Q: What is the target, and where is the site?

A: It is a peptidase C39 family protein from Chryseobacterium, possibly just one domain of it. The site spans strands, loops and a helical stretch, mixing acidic and hydrophobic side chains. Structures and binding effects alike are computed here, not measured.

Q: Here is the target sequence: MLPTDYNKKRAYEIFKIFFQYHEPKKTIVEIDCENLDFITLHSILSSTFEIENEVGKINFDDLINCPLPAITFLHINGGRFVVIKEITGEYVTWNSPQYGEQKNSMNLFKKIYSGLILVPLVL

And here is the starting nanobody: DVQLQASGGGSVQAGGSLRLSCVASQNNIGRVPVGWYRQVPGSQRERVALIFGSLITYAGSVEGRFTISRDNAKNSIYLQMNNLKPEDSAVYYCRADGREAYWGQGTQVTVSS

The two are predicted to dock like this:
């Protein structure tokens, strides 16, 4: 698999999960993605899918009020982009193409959370 | 339940300054994303600034001239607008993105040449 095909597949799978939580009837077509990074995810979500969003650092203590679904980067297995489905005072539920839906305690999630997040501003 | 009150609009000459305020009466808005938006007739609302914890962003057209800030004691978010231009004339709204999104009432800003 060429590197660009890998990034296209990863971007497609991330947005498929994102829209499963946000707008489940939406059909996701193949996405052109040269690099899988926050800049590219921000651009695709805003210009291709027309969803306002911002990328930046949000410390862990502020995360509970984050609009969802959100996209973050976790320090697991060399780094993974994941979609956050739910955040409570007790746990975080997230999903990724590699691991499926996972639930972590707040303490475990704090250890792997990068501090970087894509925040959707749609409602 | 949540009511947002936007205020501080008015008329100024180009180069002038205004400070907008967004006050929530019931819910604490200091912990959720809060944005300032503006709208001219016939156009969609445009976000000009956002604050959420340490995340602060600005539209390119206002960066360097507008400053968003928060006063948690007053449950308020402010937009300091400096070096105003005629193209900044619009109705300004605040919006909080808590569990649900809430809009404030608009406040008119008019910048004359």
């Amino acid at each position: 698999m060429l590197p660009t095909d890998y990034n296209k597949k990863r971007a497609y799978e991330i947005f498929k999960i994102f829209f499963q939580y946000h707008e489940p009837k939406k059909t996701i077509v193949e996405i052109d993605c040269e690099n899988l990074d926050f800049i590219t995810l921000h651009s695709i979500l805003s210009s291709t899918f027309e969803i306002e969003n911002e990328v930046g650092k949000i410390n862990f203590d502020d995360l509970i009020n984050c609009p969802l679904p959100a996209i973050t980067f976790l320090h697991i297995n060399g780094g993974r982009f994941v979609v956050i489905k739910e955040i409570t005072g007790e746990y975080v539920t997230w999903n990724s193409p590699q691991y499926g839906e996972q639930k972590n305690s707040m303490n475990l999630f704090k250890k792997i959370y990068s501090g970087l997040i894509l925040v959707p501003l749609v409602l | 339940d949540v009511q947002l009150q936007a205020s501080g609009g008015g008329s100024v000459q180009a180069g002038g300054s205004l400070r907008l305020s967004c006050v929530a009466s019931q819910n604490n808005i200091g912990r959720v994303p809060v944005g300032w938006y503006r709208q001219v007739p016939g156009s969609q609302r445009e976000r000009v600034a956002l604050i959420f914890g340490s995340l602060i962003t600005y539209a390119g057209s206002v960066e360097g001239r507008f400053t968003i800030s928060r006063d948690n004691a007053k449950n308020s978010i402010y937009l300091q607008m400096n070096n105003l231009k005629p193209e900044d004339s619009a109705v300004y709204y605040c919006r909080a993105d808590g569990r649900e999104a809430y809009w404030g009432q608009g406040t008119q800003v008019t910048v004359s040449s």

How do they meet?

A: Numbering runs sequentially along each chain, with no antibody scheme. In the nanobody's CDR1, R31 forms a salt bridge with target D62. In CDR2, F52 lies against a patch including target I58, P67 and V119, while L55 touches target I58 and T57 touches target E54. Framework R47 pairs with target E52 and E54, and D97 in CDR3 rests on target L121. All substitutions are in the nanobody.

Q: Should L55N with T57N be avoided?

A: On this background, yes: predicted binding drops sharply. Both CDR2 residues become amides, and no reliable pose emerges. Losing the leucine's hydrophobic contact with target I58 may contribute, but the pair is not separated. The starting design remains the running best.

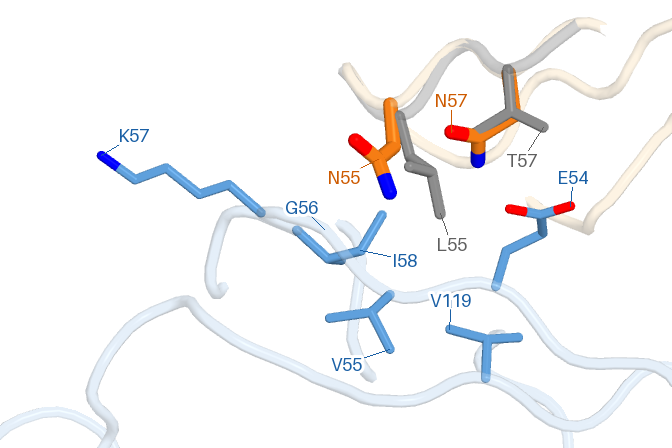
L55N and T57N laid onto the earlier pose near target E54 and I58, with old side chains gray, new ones orange and target residues blue. Only one of the repeated predictions is pictured each time, with dashes for its possible hydrogen bonds; the description keeps to bonds found in a majority of the models.

Q: Does the R31K, G53S, R95K, G98A mutant show enhanced affinity over the running best?

A: Yes, predicted affinity is enhanced. G53 only grazed target D62, whereas S53 hydrogen-bonds to it and to the target N59 backbone, and rests on target I58. In CDR3, K95 gains a hydrogen bond to the target V122 backbone, and A98 brushes that residue. The new bonds plausibly outweigh K31 losing arginine's salt bridge and hydrogen bonds, though no single substitution can be credited. All four carry forward.

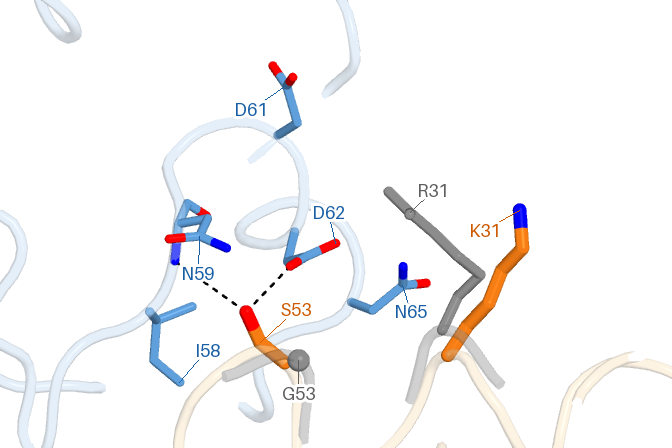
G53S and R31K beside target I58, N59, D61, D62 and N65.

Q: Tell me if E100D with A101V compromises binding.

A: No, predicted binding is about the same. These CDR3 positions only skimmed the target's tail. The shorter D100 loses its faint touch on target V122, and V101 still just grazes it, so little seems at stake. Neither is kept.

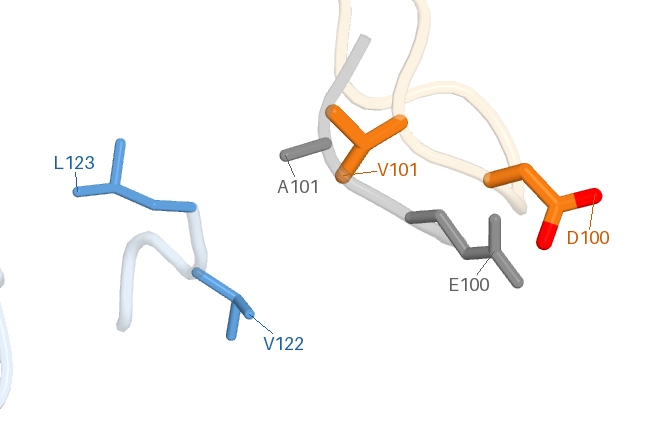
A101V and E100D near target V122 and L123.

Q: Should S54D with K95R be avoided?

A: As a pair, yes: modelled binding drops. D54 in CDR2 turns a faint contact with target N59 into a hydrogen bond, and R95 keeps the bond to the target V122 backbone. However, nanobody Y37 loses its hydrogen bond to target E52, L50 leaves target E54, and F52 trades target V119 for D62. Those indirect losses may explain the setback.

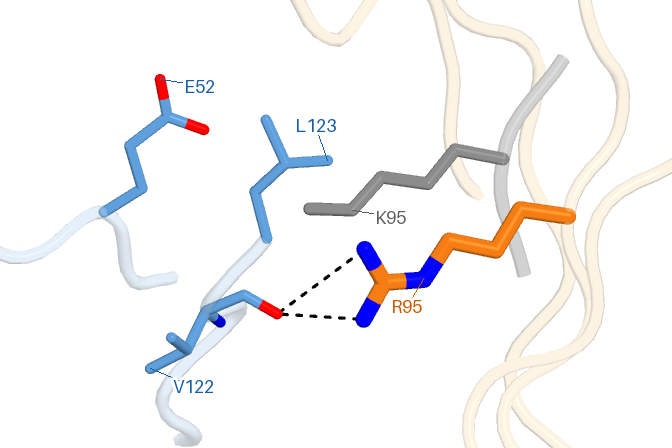
K95R with target E52, V122 and L123.

Q: Does the N28I, T57N, E100K mutant have higher affinity than the running best?

A: No, it is predicted to be lower. The substituted sites explain little: position 28 in CDR1 still has no stable contact, N57 lies on target E54 as threonine did, and K100 still skims target V122. Elsewhere some contacts form, but nanobody R47 and F52 lose target L121 and V119, respectively.

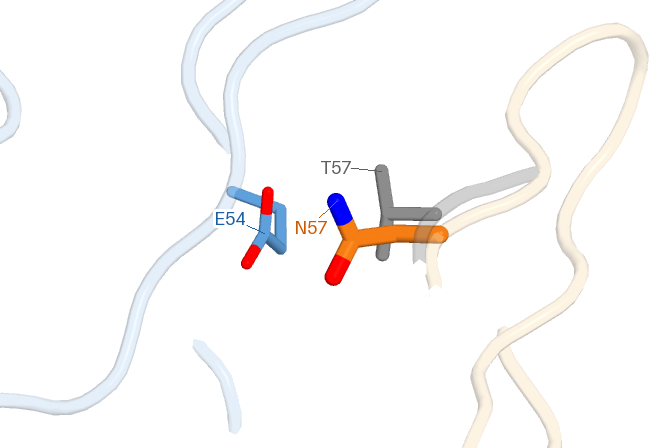
T57N against target E54.

Q: Tell me if N28I, L55N and T57N together compromise binding.

A: They don't; they are predicted to strengthen it, and the pose shifts. N55 exchanges leucine's contact with target I58 for a hydrogen bond to the target V55 backbone. N57 now hydrogen-bonds to target E54, and I28 brushes target N65. Nanobody K31 gains a salt bridge with target D62, although Y37 and R47 give up contacts with the target's glutamates.

Amides suit a strand offering backbone and carboxylate partners. Yet this same asparagine pair fared badly in the first mutant, so its value apparently depends on the surrounding sequence. All three join the running best.

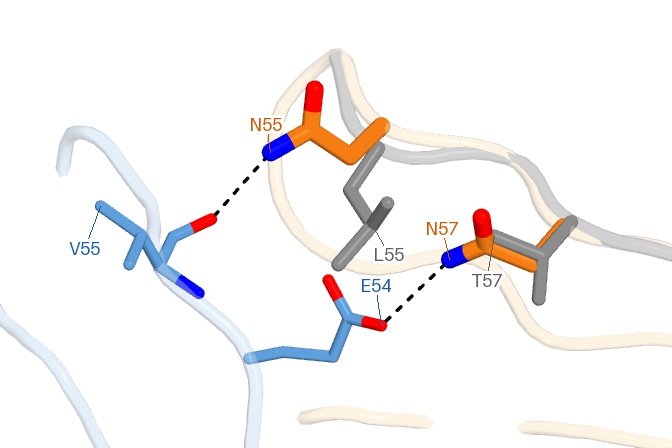
L55N and T57N near target E54 and V55, with the old binder laid onto the new pose.

Q: Should I29L, S53G and N55L together be avoided?

A: Yes, predicted binding falls steeply. Position 29 in CDR1 makes no stable contact either way. G53 loses serine's hydrogen bond, which in the running best goes to the target K57 backbone. L55 lies on target G56 and I58 but loses the bond to target V55. The pose shifts and nanobody K31's salt bridge breaks, suggesting that these polar CDR2 residues help position the whole binder.

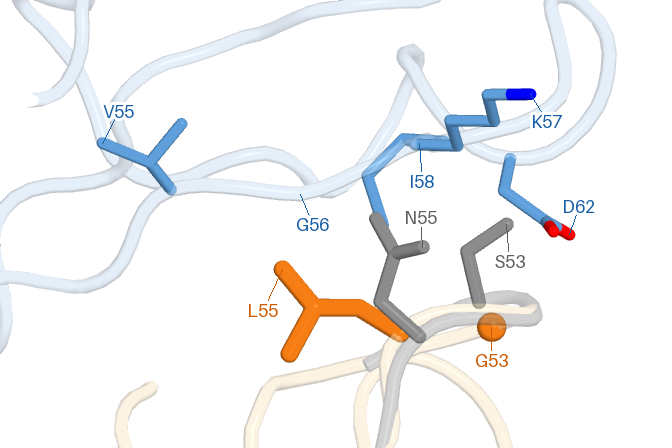
N55L and S53G near target V55, G56, K57 and I58, with the old binder laid onto the new pose.

Q: Is affinity enhanced in the N55T, K95R, A98G, A101V mutant?

A: No, computed affinity is diminished. The shorter T55 loses the hydrogen bond to the target V55 backbone, perhaps for lack of reach. R95 and V101 preserve their predecessors' contacts with target V122, while G98 stops brushing it. Nanobody D97 also loses its bond to that residue's backbone, and L50 comes off target L121, so the cost may be shared.

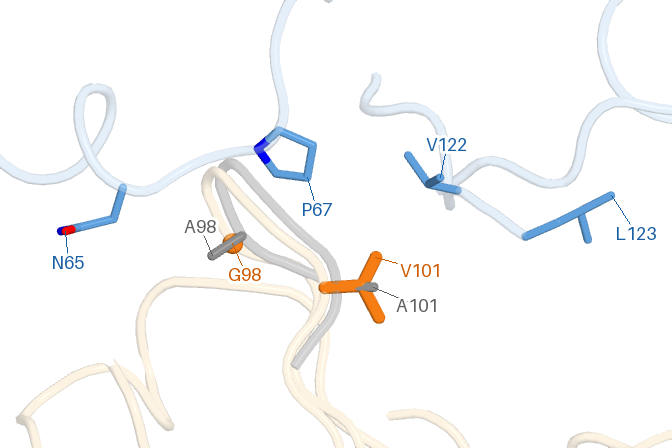
A98G and A101V near target N65, P67, V122 and L123.

Q: Tell me if I29L with S54D compromises binding.

A: No, the pair strengthens it in the predictions. Neither position has a stable target contact before or after, so contacts don't explain the gain; an effect on loop shape is only a guess. S54D also appeared in an earlier losing mutant, so it is no guarantee of improvement. Both carry forward.

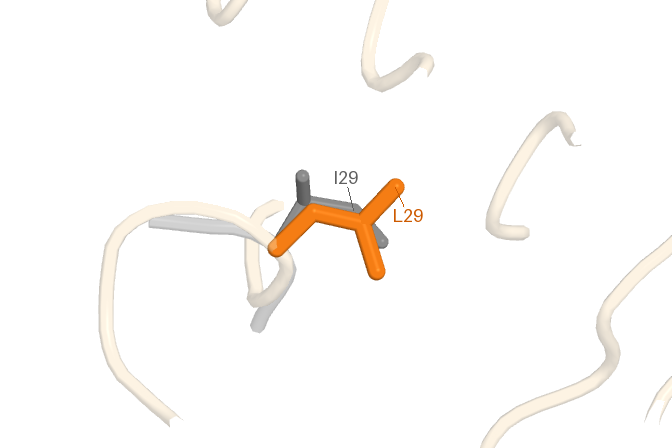
I29L, with no target residue close enough to be drawn.

Q: Should S53G with A101V be avoided?

A: Yes, a large drop in binding is expected. G53 loses serine's snug fit on target G56 and K57, along with the backbone hydrogen bond, while V101 rests on target V122 just as alanine did. S53G is the likelier cause, since A101V was part of a neutral mutant, albeit in an earlier pose.

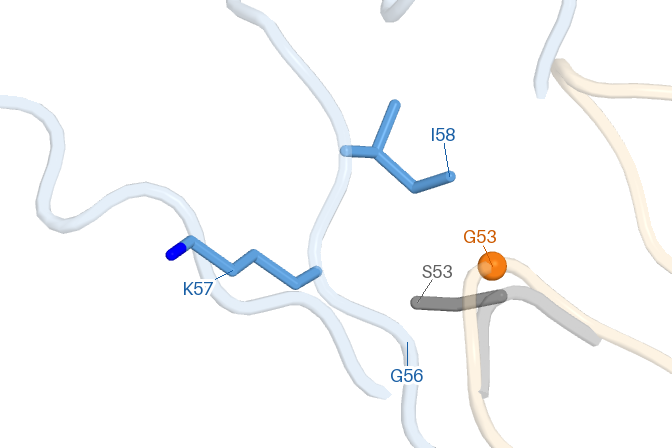
S53G beside target G56, K57 and I58.

Q: Does the L50K, N55E mutant bind more tightly than the running best?

A: No, predicted affinity is much diminished. K50 in CDR2 gains a salt bridge with target E54 but gives up leucine's contact with target L121. E55 loses the hydrogen bond to target V55, whose backbone carbonyl would need a donor that glutamate lacks. Nanobody N57 also loses its bond to target E54. The new salt bridge apparently cannot repay all this.

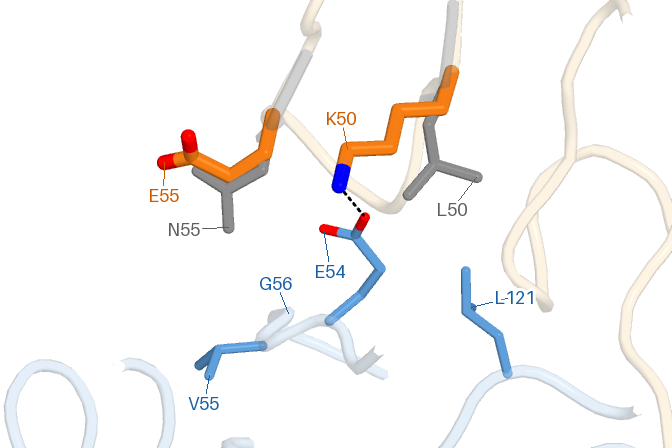
L50K and N55E among target E54, V55, G56 and L121.

Q: Tell me if N57D, K95F and R99S compromise binding.

A: Yes, severely in the model, with no dependable pose. In the running best, R99 in CDR3 hydrogen-bonds to the backbones of target I64, C66 and I87, a span serine is unlikely to cover. F95 has no side-chain donor for target V122, and D57 would put a negative charge beside target E54. Any of these could matter.

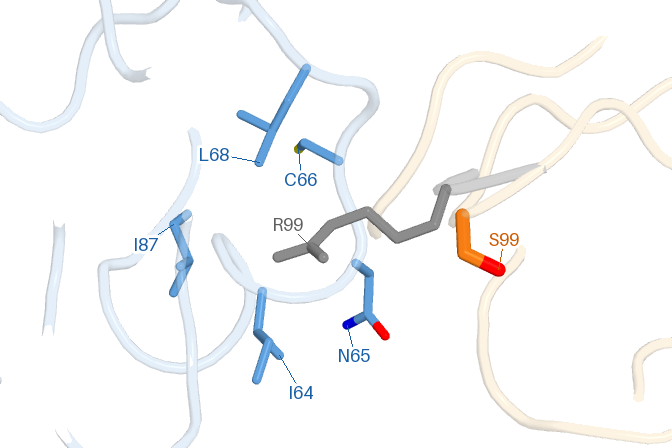
R99S laid onto the earlier pose near target I64, N65, C66 and I87.

Q: Should the L29I, N55L, K95R, E100G mutant be avoided?

A: Yes, modelled binding drops greatly. L55 gains contacts with target G56, K57 and I58 but loses the bond to target V55. R95 bonds to the backbone of target L123 instead of V122, while I29 and G100 have no stable contacts. As in the previous mutant containing N55L, the pose shifts and nanobody K31 loses target D62, hinting that N55 helps hold this arrangement.

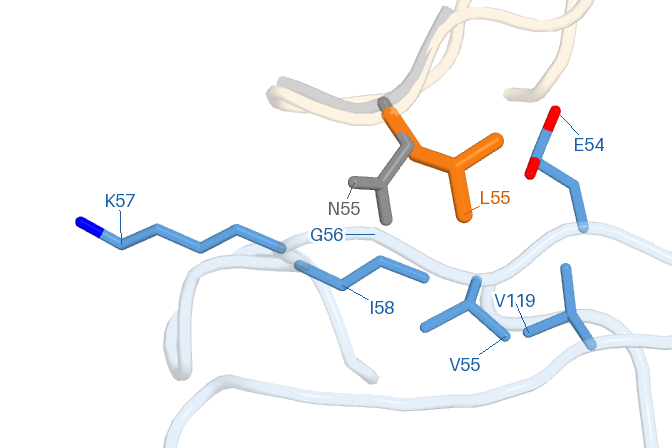
N55L along target E54 to I58, with the old binder laid onto the new pose.

Q: Does the S53E, N55E, A98Q mutant show enhanced affinity?

A: No, predicted affinity is far lower, and the placement is uncertain. Glutamates replace the residues that bond to the target K57 and V55 backbones, adding bulk and negative charge near target E54. Q98 may also crowd the spot where alanine brushed target N65 to P67.

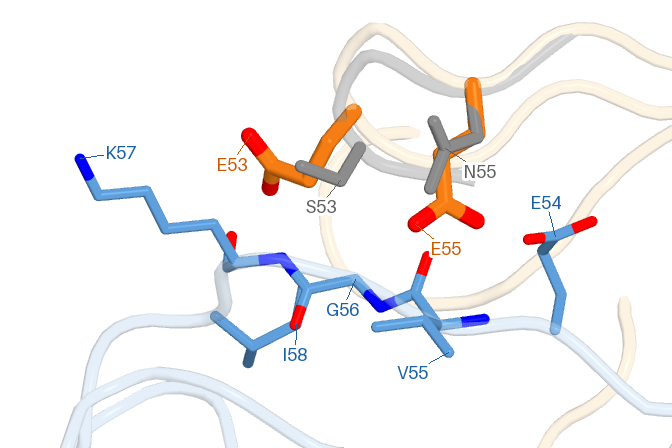
N55E and S53E laid onto the earlier pose along target E54 to I58.

Q: Tell me if K31H, F52Y, D97F and A98V compromise binding.

A: Yes, binding is predicted to suffer badly, and no trustworthy pose results. Mostly uncharged H31 would be a poor partner for target D62. Y52 adds a hydroxyl where phenylalanine lay against target I58, I117 and V119. F97 removes the aspartate beside target L121 and V122, and V98 adds bulk. Their effects cannot be separated.

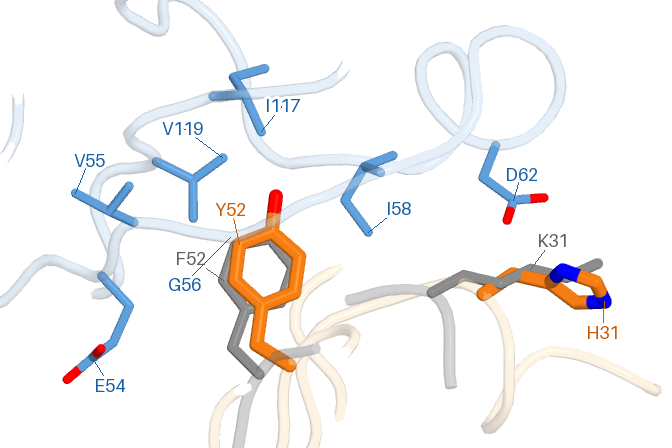
F52Y and K31H with target I58, D62, I117 and V119.

Q: Should I28N, V32T, K95E and R99L together be avoided?

A: Yes, computed binding falls heavily, without a settled pose. E95 and L99 lack the side-chain donors that lysine and arginine offered the target backbone, which seems the likeliest problem. N28 and T32 also make the CDR1 surface beside target N65 more polar.

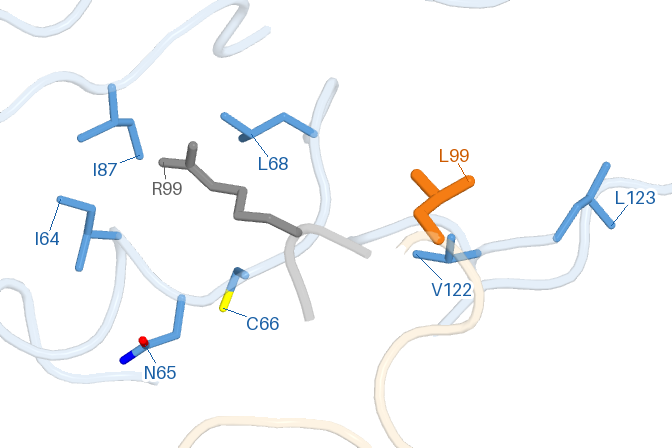
R99L laid onto the earlier pose near target I64, N65, C66 and I87.

Q: Does the F52R, R99T mutant improve on the running best's affinity?

A: No, expected affinity is greatly diminished, and the model finds no convincing placement. R52 replaces an aromatic ring on a largely hydrophobic patch with a charged group, and T99 is probably too short for arginine's backbone partners. Two anchors appear to go at once.

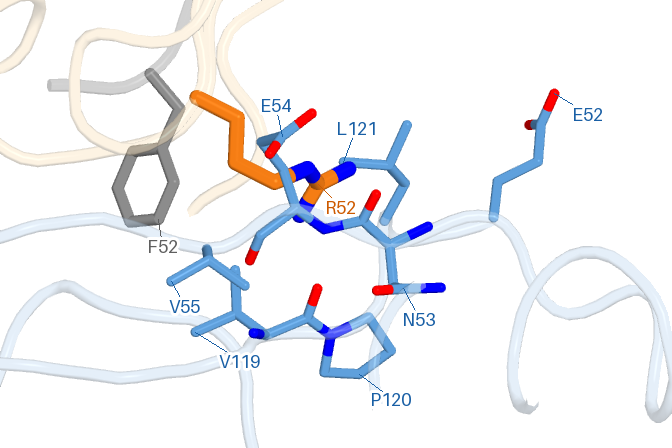
F52R laid onto the earlier pose near target E52, E54, V119 and L121.

Q: Tell me if I28L, K31Q, A98I and E100F compromise binding.

A: Yes, markedly in the predictions, leaving the pose unresolved. Neutral Q31 cannot keep lysine's salt bridge with target D62, and I98 may be too large beside target N65 and P67. Positions 28 and 100 had only glancing contacts, which say little about their role.

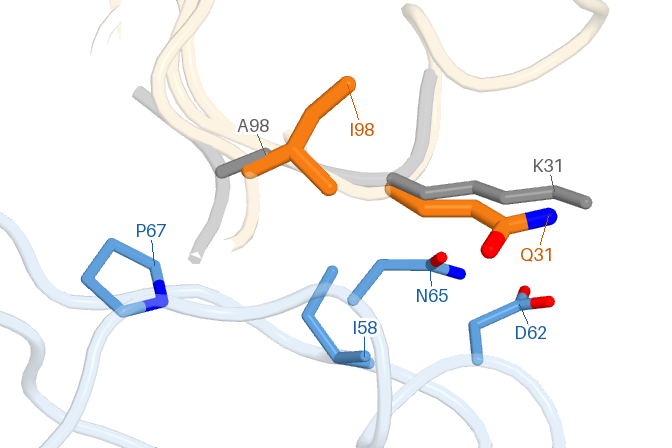
K31Q and A98I laid onto the earlier pose near target D62, N65 and P67.

Q: Should F52L with N55I be avoided?

A: Yes, predicted binding drops sharply. L52 still touches target E54, G56 and I58 but no longer reaches target V55, I117 or V119. I55 loses the bond to the target V55 backbone, and nanobody S53 loses its bond to target K57. Hydrophobic character alone seems insufficient here.

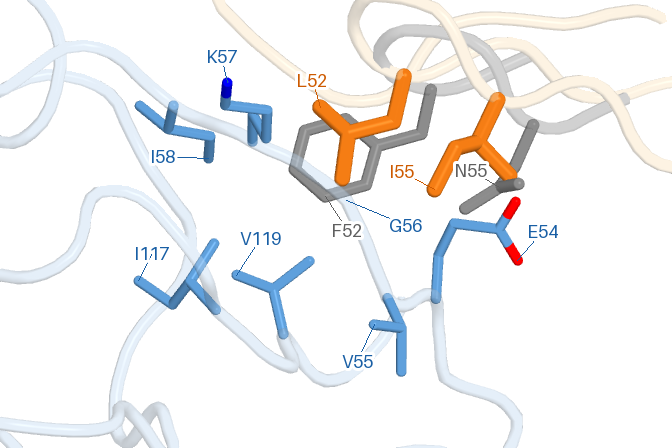
F52L and N55I with target E54 to I58, I117 and V119.

Q: Which design is best overall?

A: The running best reached with I29L and S54D, which also carries N28I, R31K, G53S, L55N, T57N, R95K and G98A. It is predicted to bind far better than the start, with a confidently modelled interface.

Its sequence is: DVQLQASGGGSVQAGGSLRLSCVASQNILGKVPVGWYRQVPGSQRERVALIFSDNINYAGSVEGRFTISRDNAKNSIYLQMNNLKPEDSAVYYCKADAREAYWGQGTQVTVSS

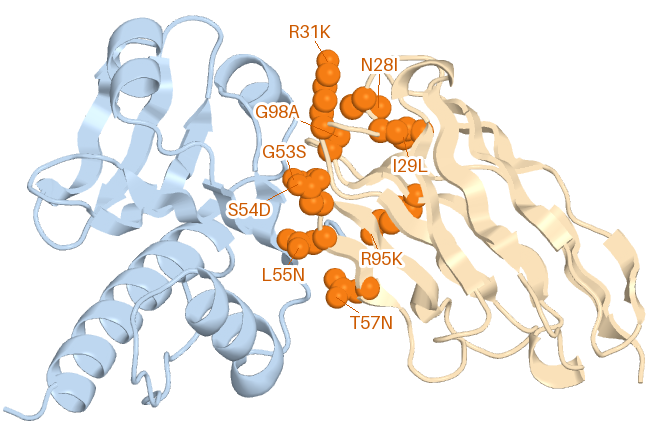
The final complex, with the target pale blue, the binder pale orange and side chains that differ from the start as orange spheres.

Q: What does this target want from a binder?

A: The predictions favor a hydrophobic center ringed by hydrogen bonds, many to the target's backbone. At the center, nanobody F52 covers target I58, I117 and V119, while P33 and L50 meet target L121. Along the target strand, they favor compact polar residues: S53 for the K57 backbone, N55 for the V55 backbone and N57 for E54. Positive K31 and R47 pair with target D62 and E52. In CDR3, K95 and D97 hold the target V122 backbone, and the long R99 reaches the backbones of target I64, C66 and I87.

In this pose, the predictions argue against replacing F52 or R99, removing the positive charge at 31, glycine or glutamate at 53, hydrophobic or acidic residues at 55, and bulk at 98. These lessons all come from combined substitutions, and a change that loses on one background can win on another.